# A nanobody against a bacterial flavin reductase family protein

The target was a bacterial flavin reductase family protein.

Target sequence: MQASRYLKQADSLMERIKTGAFLTAKAASAVNTMTIGWATIGYIWQKPVFMVAVRDSRHTFALLEKTDNFTVSIPAGDEYNKAIAYCGTKSGRDFDKFKQCNLQQKKAKCVESPIIDIPGVHYECKIIYKSAMDNAFLDPALEKLYPNKDYHTLYFGEIVACYEIT

Starting nanobody, numbered sequentially along the chain: QVKLEESGGGLVQAGGSLRLSCAASGSTSSINAMGWFRQAPGKEREFVADIFFEGGDTYYADSVKGRFTIYRDNYKNTVYLQMNSLKPEDTAVYYCNAYVLRLSNKYWGQGTQVTVSS

The structures were computed rather than measured, so every effect on binding should be read as a prediction.

## CDR1, CDR2 and the target helix around Tyr86

With Tyr59Leu in CDR2, the binder was predicted to bind the target worse. The original tyrosine lay against Tyr86, on a helix of the target, whereas the leucine mutant could not be placed on the target with confidence. Leucine is hydrophobic but shorter and branched, so the site may have needed the reach and flat face of an aromatic ring. Tyr59 was kept.

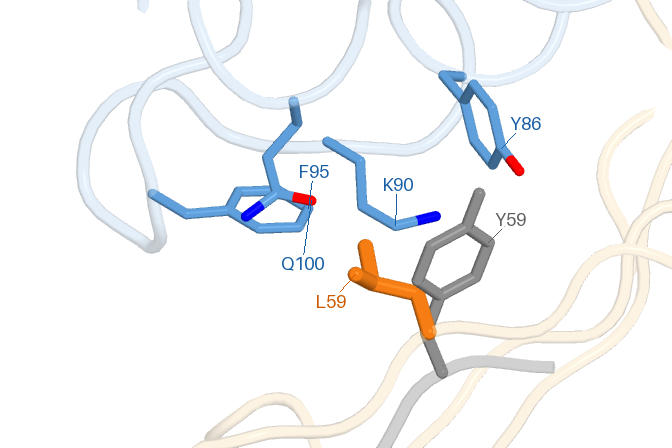
Tyr59Leu near target Tyr86, Lys90, Phe95 and Gln100, with the old side chain in gray, the new one in orange and target residues in blue. Here and below, any dashes link polar atoms that lie close in one sampled model; the text goes by what most predictions agree on, which may be fewer bonds.

Following Asn32Val in CDR1, the modelled complex showed about the same binding. The asparagine had no consistent partner, and the valine only grazed target Ala85. The binder also shifted, gaining a hydrogen bond from its Arg45 to target Asn148 and some new packing, while its Phe52 came away from target Thr89 and Lys90. Gains and losses may have cancelled, and the starting sequence remained the best design so far.

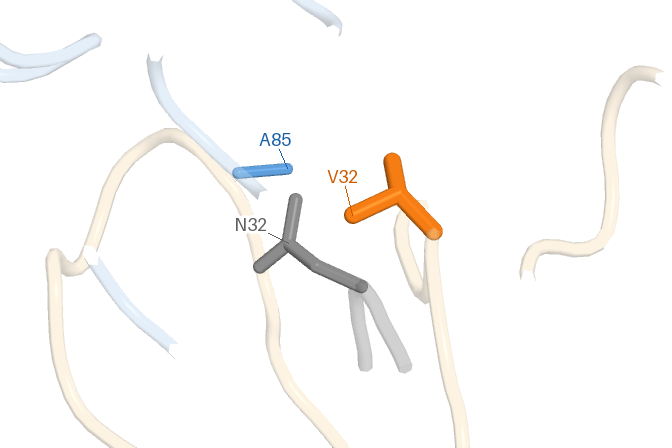
Asn32Val beside target Ala85.

Phe52Met, in CDR2, seemed to leave the predicted affinity intact. The phenylalanine covered target Ala85, Tyr86, Thr89 and Lys90. Methionine reached only Ala85 and Thr89, although binder Tyr59 now leaned on Lys90. A flexible hydrophobic chain could apparently stand in for the ring, but it offered no advantage and was not adopted.

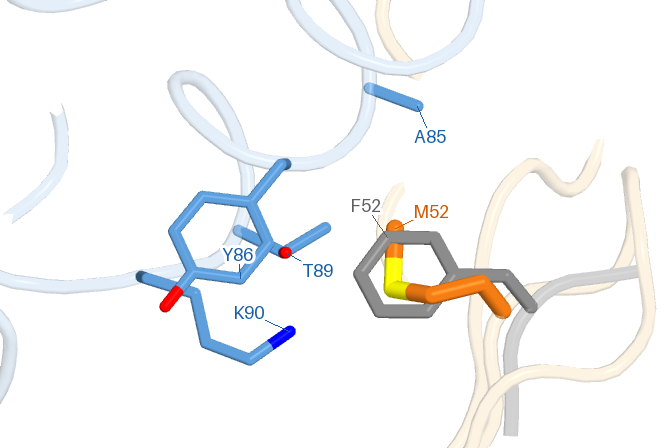
Phe52Met with target Ala85, Tyr86, Thr89 and Lys90.

The next change was Tyr59Gly, and the binder's computed hold on the target became looser. Glycine left no side chain to meet target Tyr86, and no reliable arrangement of the complex emerged. As with leucine, the loss of the ring was a likely cause, so the tyrosine stayed.

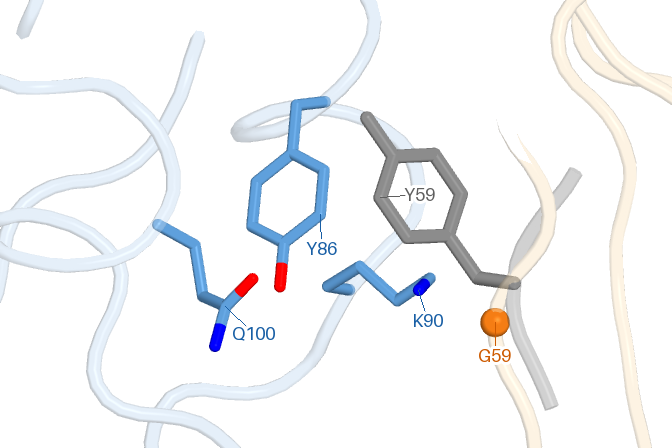
Tyr59Gly near target Tyr86, Lys90 and Gln100.

## The flanks of CDR3

For Leu101Val, the predicted binding verdict was neutral. Binder Leu101 rested on target Thr19 and Gly20, while the shorter valine kept Thr19 and touched Thr35, on a strand, in place of Gly20. Either modest aliphatic side chain appeared to fit, and leucine was retained.

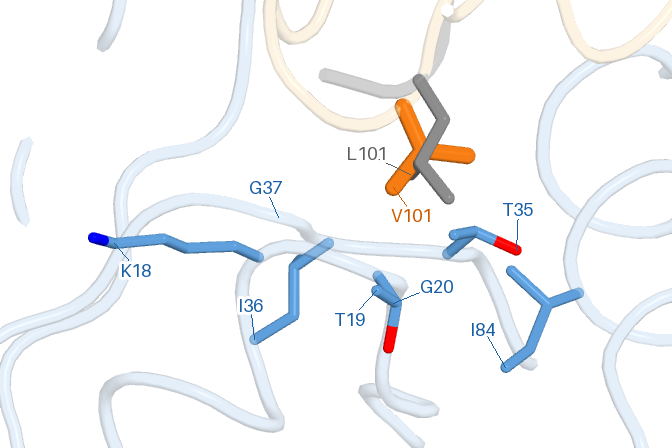
Leu101Val among target residues including Thr19, Gly20 and Thr35.

The computed verdict on Tyr107Pro was greatly reduced binding. Binder Tyr107 had lain against Pro147 in a target loop, a common pairing in which an aromatic face covers the proline ring. The mutant had no dependable bound structure. Proline both removed that face and restricted the binder's backbone, and either effect could have been responsible. The substitution was dropped.

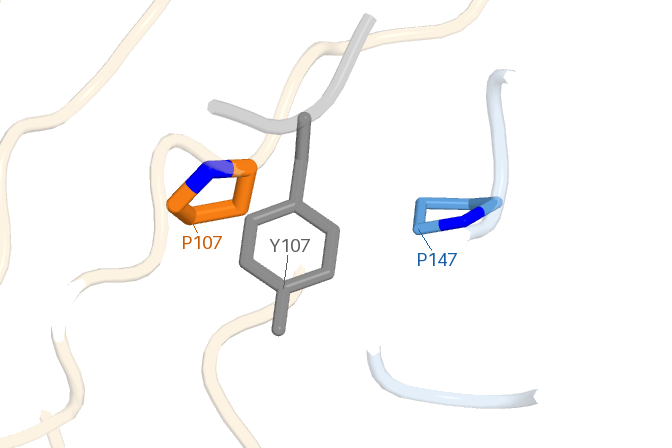
Tyr107Pro next to target Pro147.

## The target's Thr89 and Lys90

With Asp50Tyr in CDR2, the binder was expected to bind far worse. The aspartate formed a salt bridge with Lys90, in the loop just past the target helix, and the tyrosine mutant failed to settle into a credible position. A large neutral ring could not pair with the lysine's charge and may also have crowded the site. The starting sequence was still the best design so far.

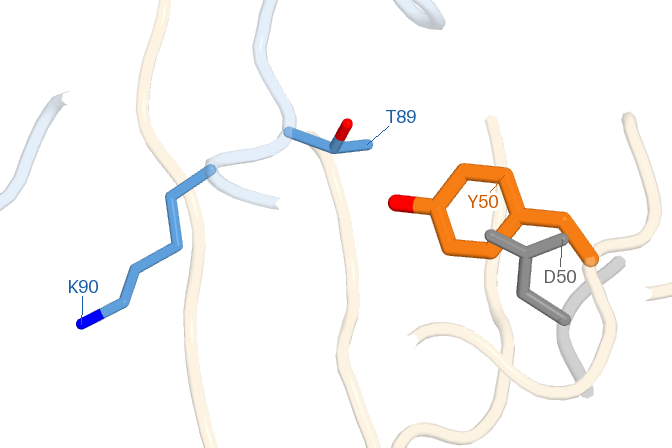
Asp50Tyr beside target Thr89 and Lys90.

Following Lys106Arg in CDR3, the complex showed improved predicted binding. The lysine had hydrogen-bonded to the backbone of target Thr89 and packed against that residue, while its own backbone bonded to target Asn148. Arginine preserved these bonds but not the packing.

The neighbors adjusted as well. Binder Tyr99 gained a hydrogen bond to the backbone of target Gly88, Tyr59 met target Lys90, and Leu101 moved from target Thr19 and Gly20 toward Ala85. Binder Ser104 lost touch with target Trp38. Arginine's guanidinium group is well suited to bonding with backbone carbonyls, but the benefit may equally have come from this resettling of the loop. The mutant became the best design so far.

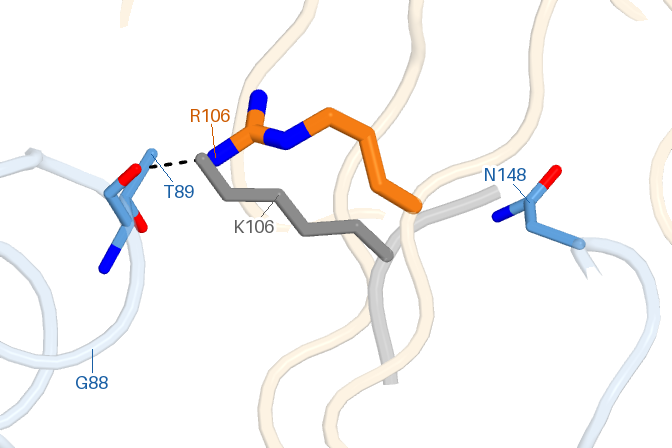
Lys106Arg with target Gly88, Thr89 and Asn148.

## The middle of CDR3 and the surface around target Arg55

Ser104Asp, added to the Arg106 design, seemed to enhance the predicted affinity. Binder Ser104 had engaged target Arg55 only through a backbone hydrogen bond. Aspartate kept that bond and added salt bridges to Arg55, on a strand, and Arg58, in a nearby loop. Placing a negative charge beside this positive patch was the likely source of the gain, and Asp104 was carried forward.

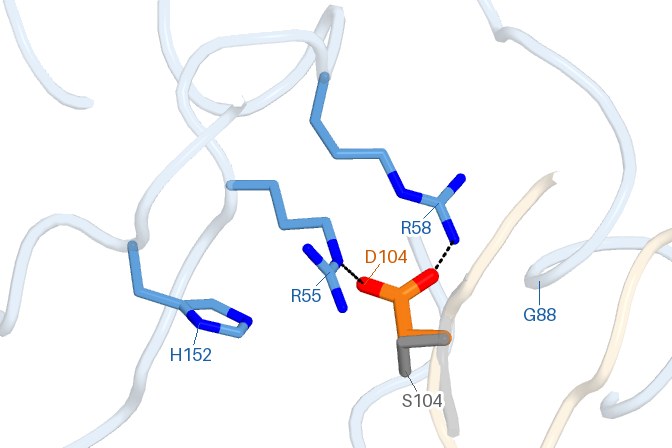
Ser104Asp near target Arg55, Arg58, Gly88 and His152.

The change Leu101Tyr made the binder's modelled hold on the target much looser. In the best design so far, the leucine sat against target Thr35, but tyrosine merely brushed Lys18 and Thr19. Further along the loop, binder Asn105 lost its hydrogen bonds to target Arg55 and the Leu145 backbone, although it and Asp104 now packed against Arg55. Since valine had been tolerated, the ring was probably too bulky for this spot and disturbed the loop. Leu101 stayed.

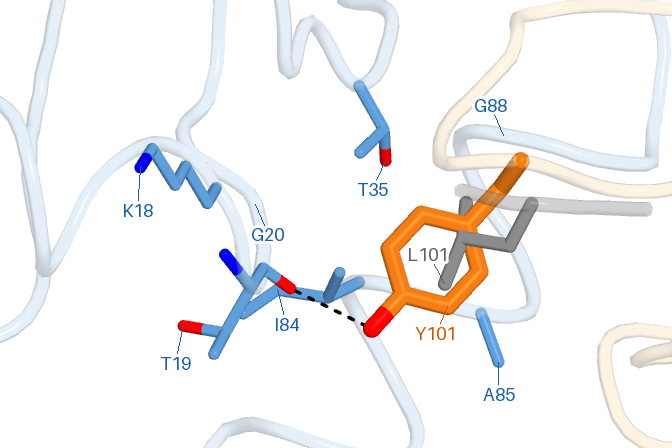
Leu101Tyr among target residues including Lys18, Thr19, Thr35 and Ala85.

Turning to Asn105Leu, the computed binding verdict was favorable. Binder Asn105 had hydrogen-bonded to target Arg55 and the backbone of Leu145, and had touched Pro147. Leucine gave up the bonds and lay against all of these residues instead, while binder Asp104 lost its salt bridge to Arg55.

Leu145, Pro147 and the aliphatic stem of Arg55 offer a largely nonpolar surface. Covering it was plausibly worth more than the lost polar interactions, for which water competes. Leu105 joined Asp104 and Arg106 in the best design so far.

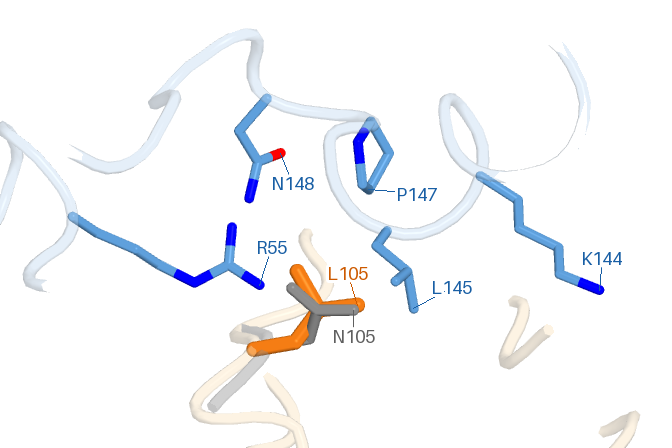
Asn105Leu with target Arg55, Lys144, Leu145, Pro147 and Asn148.

## CDR1, CDR2 and the region around target Lys90

The predicted verdict on Asp50Glu was sharply reduced binding. Glutamate maintained the aspartate's salt bridge to target Lys90 and even added a hydrogen bond to Thr89, so the contacts did not explain the result. The longer side chain may have been strained or harder to hold in place. The right charge alone did not appear to be enough, and Asp50 was kept.

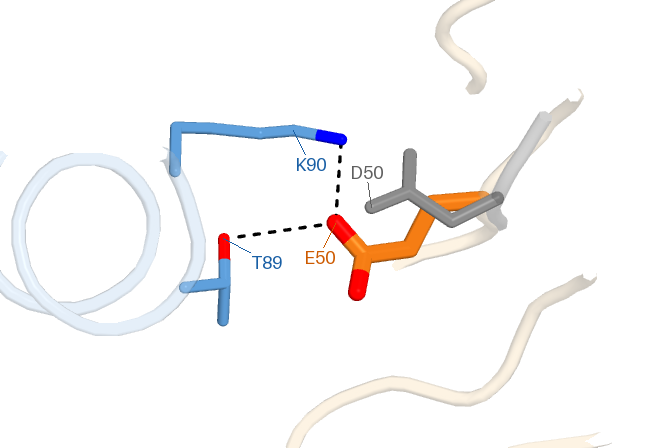
Asp50Glu beside target Thr89 and Lys90.

With Ser30Asp in CDR1, the binder was predicted to bind about equally well. Neither serine nor aspartate made lasting contact with the target, so the added charge presumably had nothing to pair with. The substitution was not carried forward.

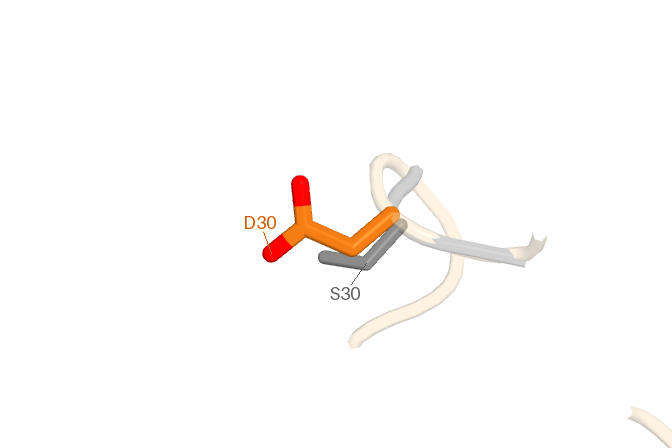
Ser30Asp, with no target residue close enough to be drawn.

Following Tyr59Arg, the modelled complex showed severely impaired binding. Binder Tyr59 had been resting on target Tyr86 and Lys90. Arginine reached elsewhere, hydrogen-bonding to target Thr89 and Gln100 and lying against Phe95 and Gln100, while binder Asp57 took up contact with Tyr86.

Meanwhile, target Lys90 lost both its salt bridge to binder Asp50 and its packing with Phe52, and binder Leu105 came away from target Arg55. A positive charge close to Lys90 may have added to the cost of removing the ring, a cost that leucine and glycine had already suggested. Tyr59 was retained.

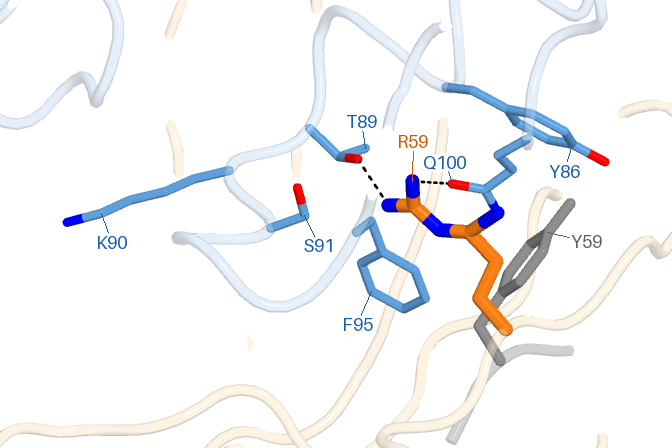
Tyr59Arg among target residues including Tyr86, Thr89, Lys90, Phe95 and Gln100.

Asp50Tyr, now made in the design carrying Asp104, Leu105 and Arg106, seemed to diminish the predicted affinity greatly. Once again the aspartate that paired with target Lys90 was gone, and the binder could not be positioned with confidence. The changes in CDR3 apparently could not compensate, and the substitution was discarded.

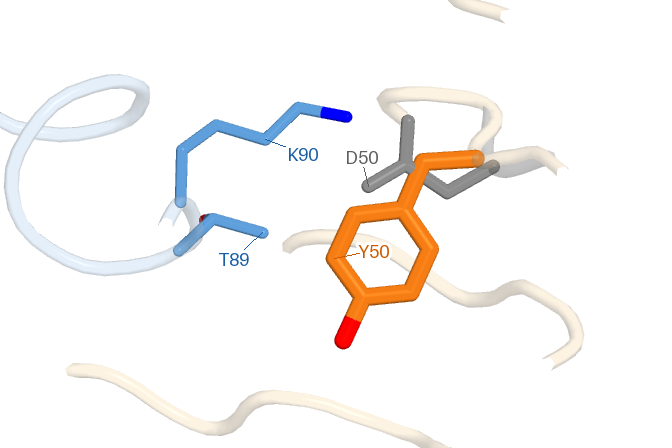
Asp50Tyr laid onto the earlier design's pose, with target Thr89 and Lys90.

## The interface as a whole

The best design overall combined Ser104Asp, Asn105Leu and Lys106Arg, all in CDR3. It was predicted to bind far better than the starting nanobody, although its modelled interface was only moderately certain.

Final sequence: QVKLEESGGGLVQAGGSLRLSCAASGSTSSINAMGWFRQAPGKEREFVADIFFEGGDTYYADSVKGRFTIYRDNYKNTVYLQMNSLKPEDTAVYYCNAYVLRLDLRYWGQGTQVTVSS

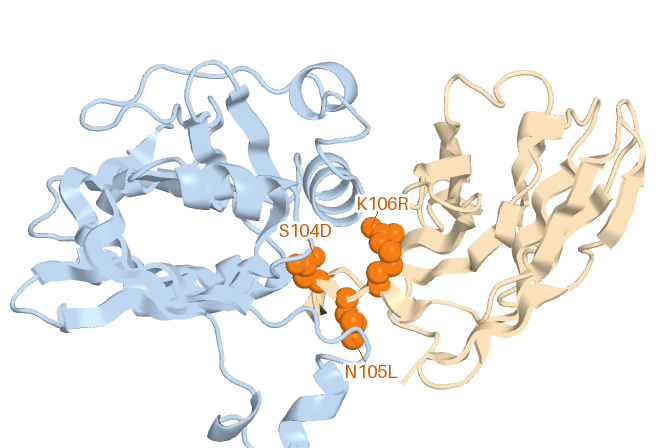
The whole final complex, with the target in pale blue, the binder in pale orange and the side chains that differ from the start as orange spheres.

Around the target's Tyr86 and Lys90, the predictions favored keeping CDR2 as it began. Binder position 50 needed the short acidic side chain of aspartate to pair with Lys90, and position 59 needed tyrosine against Tyr86 and Lys90. Position 52 accepted either phenylalanine or methionine. Binder Asp57 paired with target Lys82, and framework Phe47 lay on target Phe95, but neither was varied.

In CDR3, the predictions favored aspartate at 104 near target Arg58, hydrophobic leucine at 105 over target Arg55, Leu145 and Pro147, and arginine at 106 reaching the backbone of target Thr89. They also favored a modest aliphatic residue at 101 and keeping tyrosine at 107. The substitutions tried at CDR1 positions 30 and 32 made little difference.

The predictions argued against lengthening or neutralizing Asp50, replacing Tyr59 with a smaller or positively charged residue, putting a bulky ring at 101, and introducing proline at 107.